The target was the heat-stable 19 kDa antigen of *Coccidioides immitis*.

Target sequence: TPLASTTDLSYDTHYDDPSLALSGVTCSDGDNGMITKGYNTAGEIPNYPHVGGAFTVETWNSPNCGKCYKVTYNAKTIFLTAIDHSNSGFNIAKKSMDVLTNGRAEELGRIKVTYEEVASSLCGLK

Starting binder: MKKFTFEEYSKLIDIFEKESVKEFKKEFGKEFSYDELIKALKKFLKSFSFKAHLLRKILNSMADISEEEWRELNKKIAKAEREIKKLAKEKKKQ

Backbone model:
Amino acid sequence: TPLASTTDLSYDTHYDDPSLALSGVTCSDGDNGMITKGYNTAGEIPNYPHVGGAFTVETWNSPNCGKCYKVTYNAKTIFLTAIDHSNSGFNIAKKSMDVLTNGRAEELGRIKVTYEEVASSLCGLK
Amino acid sequence: MKKFTFEEYSKLIDIFEKESVKEFKKEFGKEFSYDELIKALKKFLKSFSFKAHLLRKILNSMADISEEEWRELNKKIAKAEREIKKLAKEKKKQ
């Protein structure tokens, strides 16, 4: 089996607010934005709280907006929806990192994960 | 282009925490009705959380610090968040 891609993953409590307006994230409007896909707040995203910034979302209206990533740390996996830019790896809701780390997001701060892009339906999007 | 050193950024986070606590105490040093309090806290916490988010975006762009330094800076941001959350909870109990 080929080696999975690896990157950093950190948390940001910014994404933990279900009322976070998506007009304020990189994947806001535009043809590829989350608002255009029908979501106005982070809590409306089907797999919330598994949302955050991804390094693959380089700028507004990136074709990578809304992409779904299967992210694995040790034996734990989440399906993460990319809604924002990140300068380094993934930067996700603390609640999401706590699922991935069994409650150790704040203790660890930043971890190495493996990831792969998967069908958006696995994040509950079309 | 000048980039923040670990020491400069560490001091910036300290100032952020101290100024946020000062601003909280200034705004919430009076009596509120319940509805006024919840509205004011929501507004304050949204603004505070956005600033903490900006600090984390800067932290995640820093290339020239060790893993230990990175974790120390992240813990300082988390400490500021815990302090403001604590103050908000204490005010709600009044």

All structures and effects described here were predicted by computation, and binding was never measured.

## Mutant 1

N60Q+E81L was predicted to bind worse than the starting binder. The longer Q60 formed hydrogen bonds to target S86 and N91, but leucine could not keep E81's hydrogen bond to target T13, and packing against target N87 and E106 was lost elsewhere. The starting binder remained the reference, the best design so far.

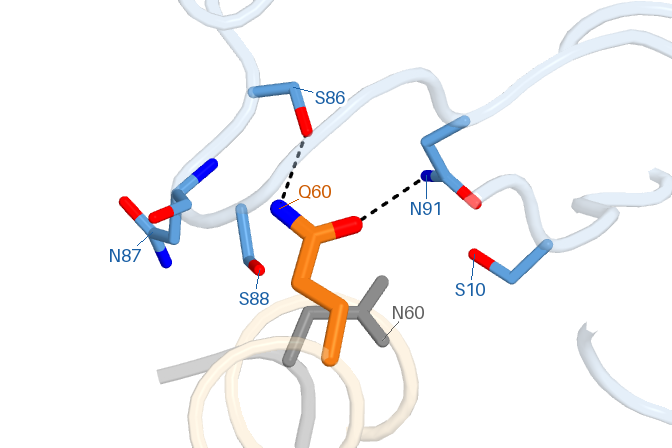
N60Q near target S86, N87 and N91, with the old side chain gray, the new one orange and target residues blue. Dashes in these pictures mark polar contacts in a single prediction; only those that persist from model to model count as bonds in the text.

## Mutant 2

With R56Q+K57Y+W70E+K75H, predicted affinity fell sharply, and the binder could not be placed reliably. R56 had rested against target Y11 and D12, and W70 against target S10, G109 and R110. Losing a positive charge beside an aspartate, or a broad aromatic surface, may have been responsible.

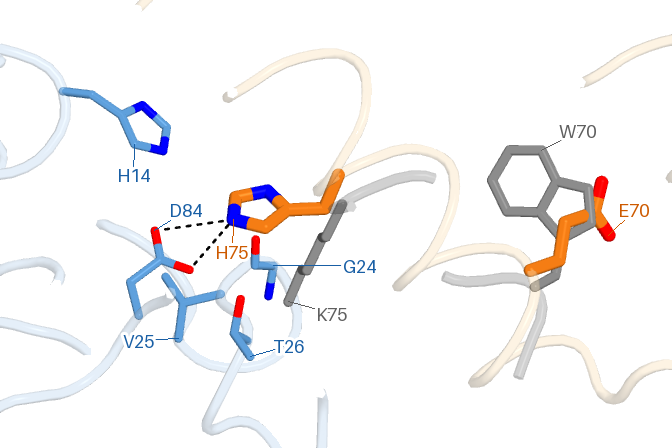
K75H and W70E near target H14, T26 and D84, with the old binder overlaid on the new pose.

## Mutant 3

R71L+N74H was expected to be a stronger binder and became the reference. Leucine gave up R71's hydrogen bonds to the backbone of target L108 and R110. However, where N74 had only grazed target Y11 and G109, histidine lay against both and hydrogen-bonded to the target E106 backbone. Filling this space with a ring probably outweighed the loss, although neither change was tested alone.

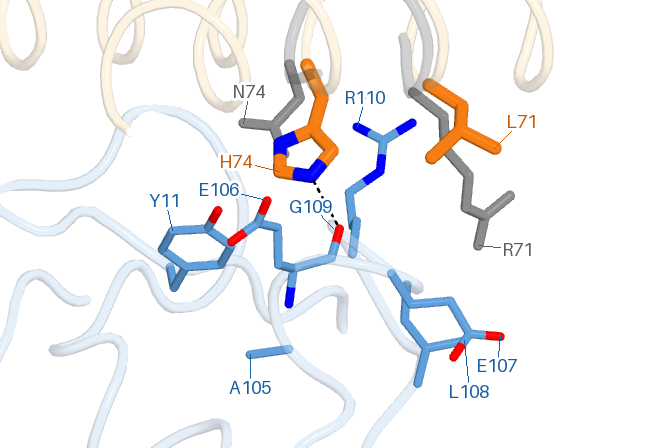
N74H and R71L beside target Y11 and A105 through R110.

## Mutant 4

Y34R+N60L+H74Y+K92L raised predicted affinity slightly and was carried forward. Y74 lay against target Y11 and hydrogen-bonded to its backbone, a dual role suited to a ring bearing a hydroxyl. L60 exchanged a hydrogen bond to target S10 for packing against target N91. Binder positions 34 and 92 had no lasting target contact before or after.

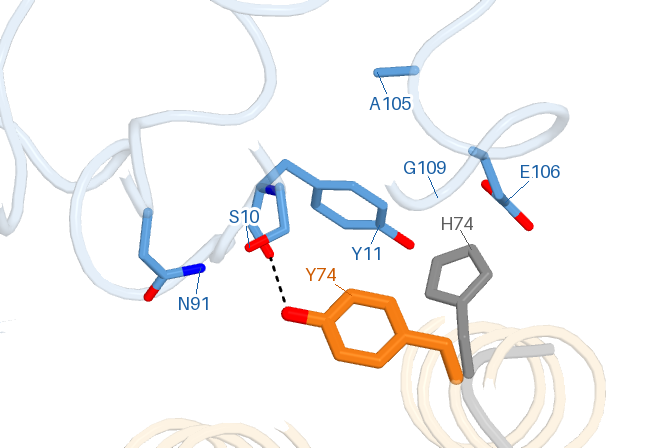
H74Y among target S10, Y11, N91 and G109.

## Mutant 5

K18E+L71H+L87K+K93N was predicted to destabilize the complex severely, leaving its arrangement uncertain. L71 had only brushed target E106 through G109, and the other three residues had made no consistent contact. The contacts did not explain this result.

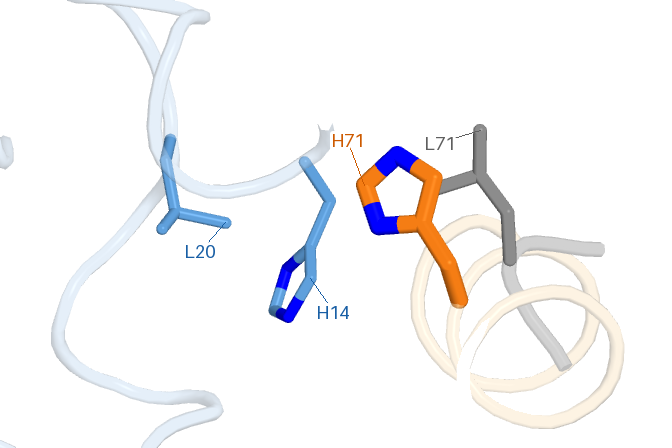
L71H near target H14 and L20, with the old binder overlaid on the new pose.

## Mutant 6

K46Y+W70H+Y74T+R82F was predicted to bind far worse, with no dependable pose. The changes removed two salt bridges, from K46 to target D17 and from R82 to target E106. They also shrank the side chains covering target Y11, G109 and R110, so lost charge pairing and lost packing could both have contributed.

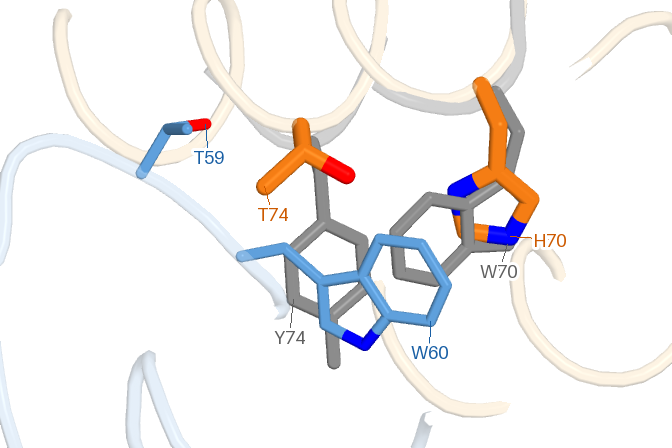
Y74T and W70H near target T59 and W60, with the old binder superimposed on the new pose.

## Mutant 7

F6Y+K46R+L60N+W70K was expected to be a much weaker binder, and its placement was unresolved. K46R kept its charge, and L60N restored a previously tolerated residue. W70K was thus the likeliest cause, since it replaced the ring lying against target R110 with a charge that would repel arginine.

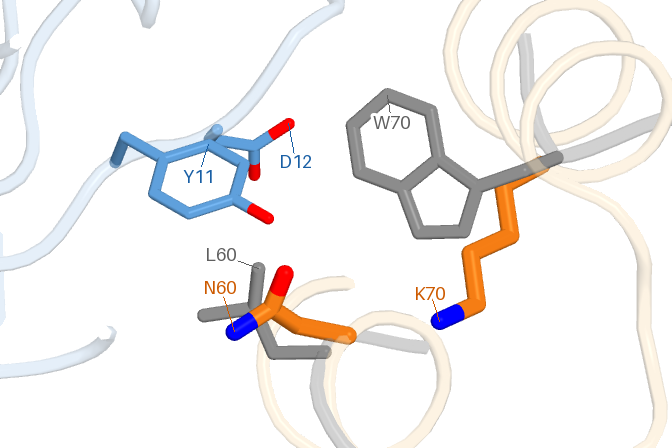
L60N and W70K near target Y11 and D12, with the old binder overlaid on the new pose.

## Mutant 8

L71H+Y74H+K86E+K91L left predicted affinity about the same, and the reference was kept. H71 settled against target L108, while K46 lost its links to target D17 and S19. Like tyrosine, H74 packed against target Y11 and bonded to its backbone, suggesting that either polar ring could serve there.

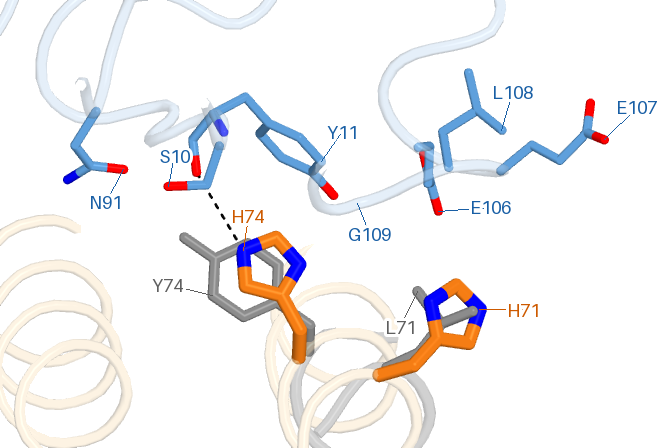
Y74H and L71H beside target Y11, L108 and G109.

## Mutant 9

K46Y+Y74I was predicted to impair binding severely and gave no trustworthy pose. Tyrosine could not reproduce K46's salt bridge to target D17, and isoleucine offered target Y11 neither a flat ring nor a side-chain hydrogen bond. Mutant 8 had lost that bridge without a net penalty, which pointed tentatively to Y74I, though the bulk of Y46 might also have mattered.

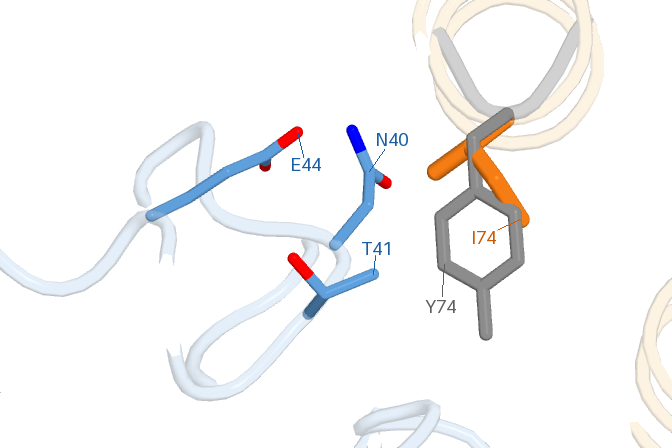
Y74I near target N40, T41 and E44, with the old binder superimposed on the new pose.

## Mutant 10

Predicted affinity fell with L60N+Y74N+L87K+K93N. N74 still hydrogen-bonded to target Y11 but lacked the ring's packing, and N60 only skimmed target N91. Polar contacts with target T13, D17 and S19 also disappeared. A hydrogen bond alone seemed a poor substitute for the larger side chains.

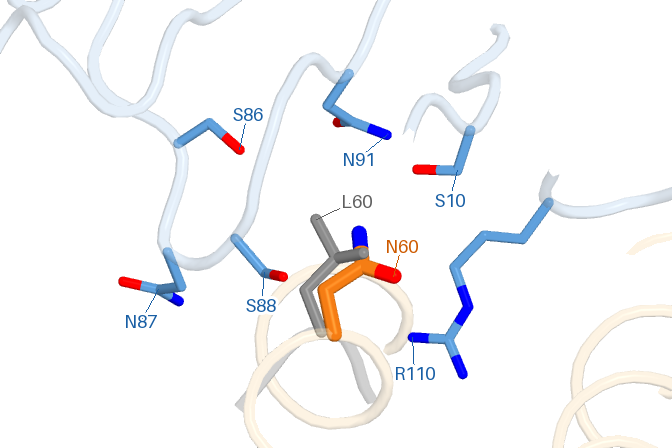
L60N beside target S10, S88 and N91.

## Mutant 11

H53S+L71V+A78W+R82K was predicted to bind far worse, and its contacts could not be assigned with confidence. Serine was probably too short to replace H53, which had hydrogen-bonded to target D12 and leaned on target H14. Tryptophan may also have crowded target E106, where the small A78 had fitted.

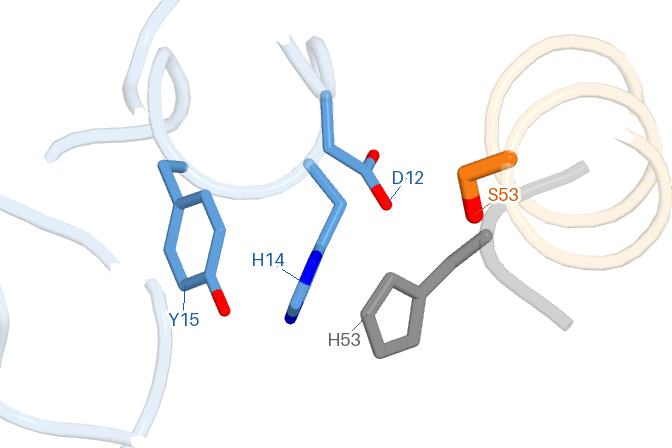
H53S beside target D12, H14 and Y15.

## Mutant 12

W70L+L71H+A78I+E81D was predicted to destabilize the complex greatly, with no reliable geometry. Every mutant lacking W70 had now fared badly, suggesting that even hydrophobic leucine could not replace its ring over target G109 and R110. Each carried other changes, however, here adding bulk beside target E106 and shortening the reach toward target T13.

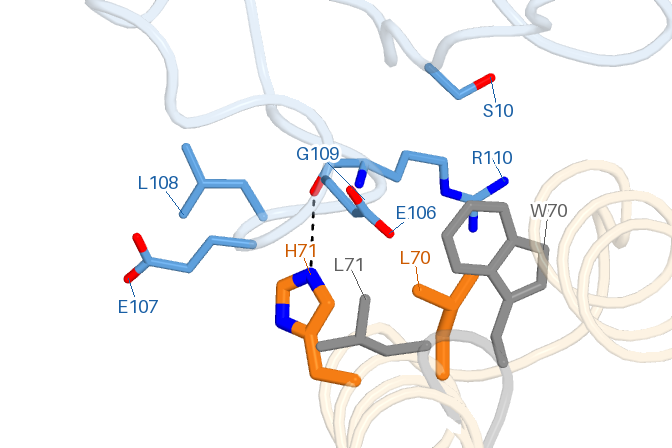
W70L and L71H beside target S10 and E106 through R110.

## Mutant 13

F50Y+L71H was expected to be a slightly weaker binder. Y50 gained contact with target H14, and H71 lay against target L108 and bonded to its backbone. Elsewhere, E67 lost its salt bridge to target R110, S61 its hydrogen bond to target N87, and K75 its contact with target E107. These losses may have offset the gains.

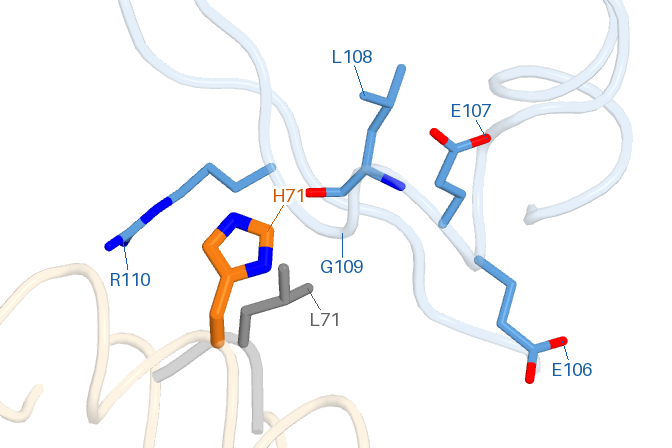
L71H alongside target E106 through R110.

## Mutant 14

I38E+K46Q+A52T+A63D was predicted to improve binding slightly and replaced mutant 4 as the reference. Q46 gave up the salt bridge to target D17 and the hydrogen bond to target S19, so both appeared dispensable. T52 lightly touched target T13, R56 regained packing against target Y11, and E38 and D63 made no persistent contact. The source of the gain was unclear.

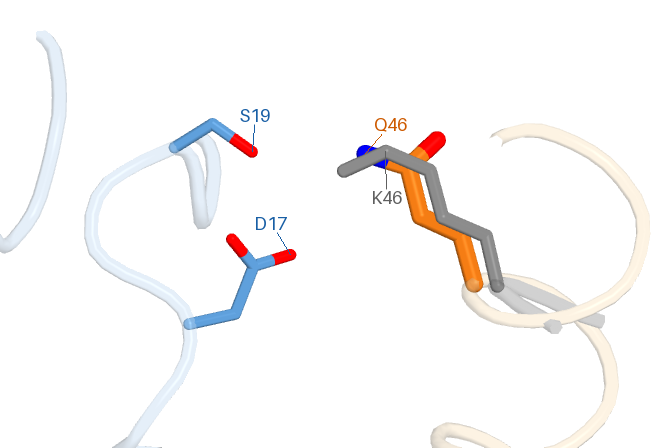
K46Q beside target D17 and S19.

## Mutant 15

With H53T+R56I, predicted affinity fell steeply and no credible pose emerged. H53 had hydrogen-bonded to target D12, and R56 to target Y11 and T13, with both packing along this stretch. The shorter, branched replacements probably lacked the reach and suitably placed donors to engage it.

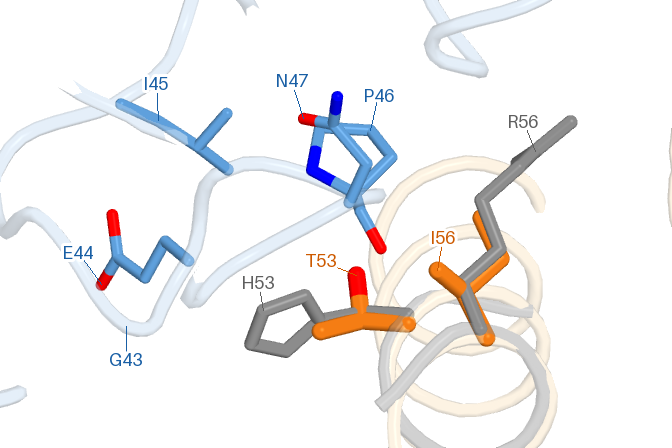
H53T and R56I near target G43 through N47, with the old binder overlaid on the new pose.

## Mutant 16

K42E+R56V+L60H+R82K was predicted to impair binding greatly, leaving the binder's position in doubt. Valine could not supply R56's hydrogen bonds, consistent with the poor results whenever this arginine was replaced. Disturbing L60's contact with target N91 or R82's bridge to target E106 could also have contributed.

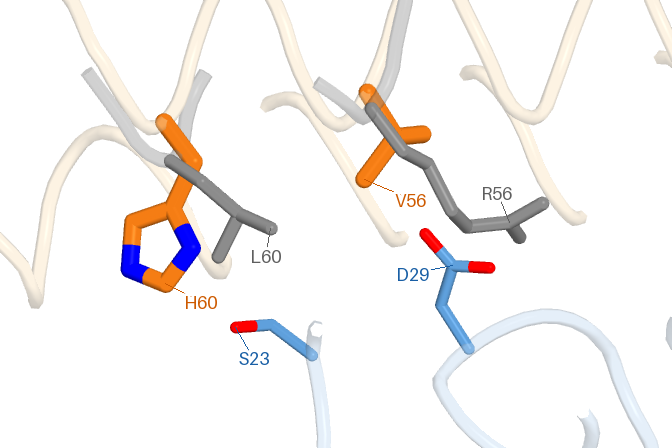
R56V and L60H near target S23 and D29, with the old binder superimposed on the new pose.

## The resulting design

Mutant 14 was the best overall, with a confidently modelled interface and far better predicted binding than the starting binder. It carried Y34R+I38E+K46Q+A52T+N60L+A63D+R71L+N74Y+K92L.

Final binder: MKKFTFEEYSKLIDIFEKESVKEFKKEFGKEFSRDELEKALKKFLQSFSFKTHLLRKILLSMDDISEEEWLELYKKIAKAEREIKKLAKEKLKQ

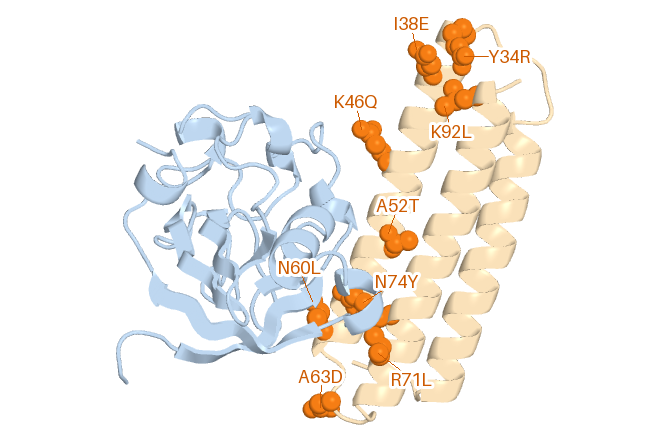
The final complex, with the target pale blue, the binder pale orange and side chains that differ from the start as orange spheres.

The predictions favored a binder presenting two helices to the target. On one, H53 and R56 supplied hydrogen-bond donors and packing along target Y11 through H14, supported by L60 against target N91 and S61 bonded to target N87. On the other, the preferred features were a broad tryptophan ring at 70 over target G109 and R110, and a hydrogen-bonding ring at 74, tyrosine or histidine, against target Y11. Around these, E67 and R82 paired with the opposite charges of target R110 and E106, E81 bonded to target T13, and K75 and the small A78 met target E107 and E106, respectively.

The predictions disfavored mutants that replaced H53, R56 or W70, removed the ring at 74 or added bulk at 78, although these lessons all came from combined changes. They tolerated losing the salt bridge to target D17, but did not reliably reward new contacts gained at the expense of existing ones.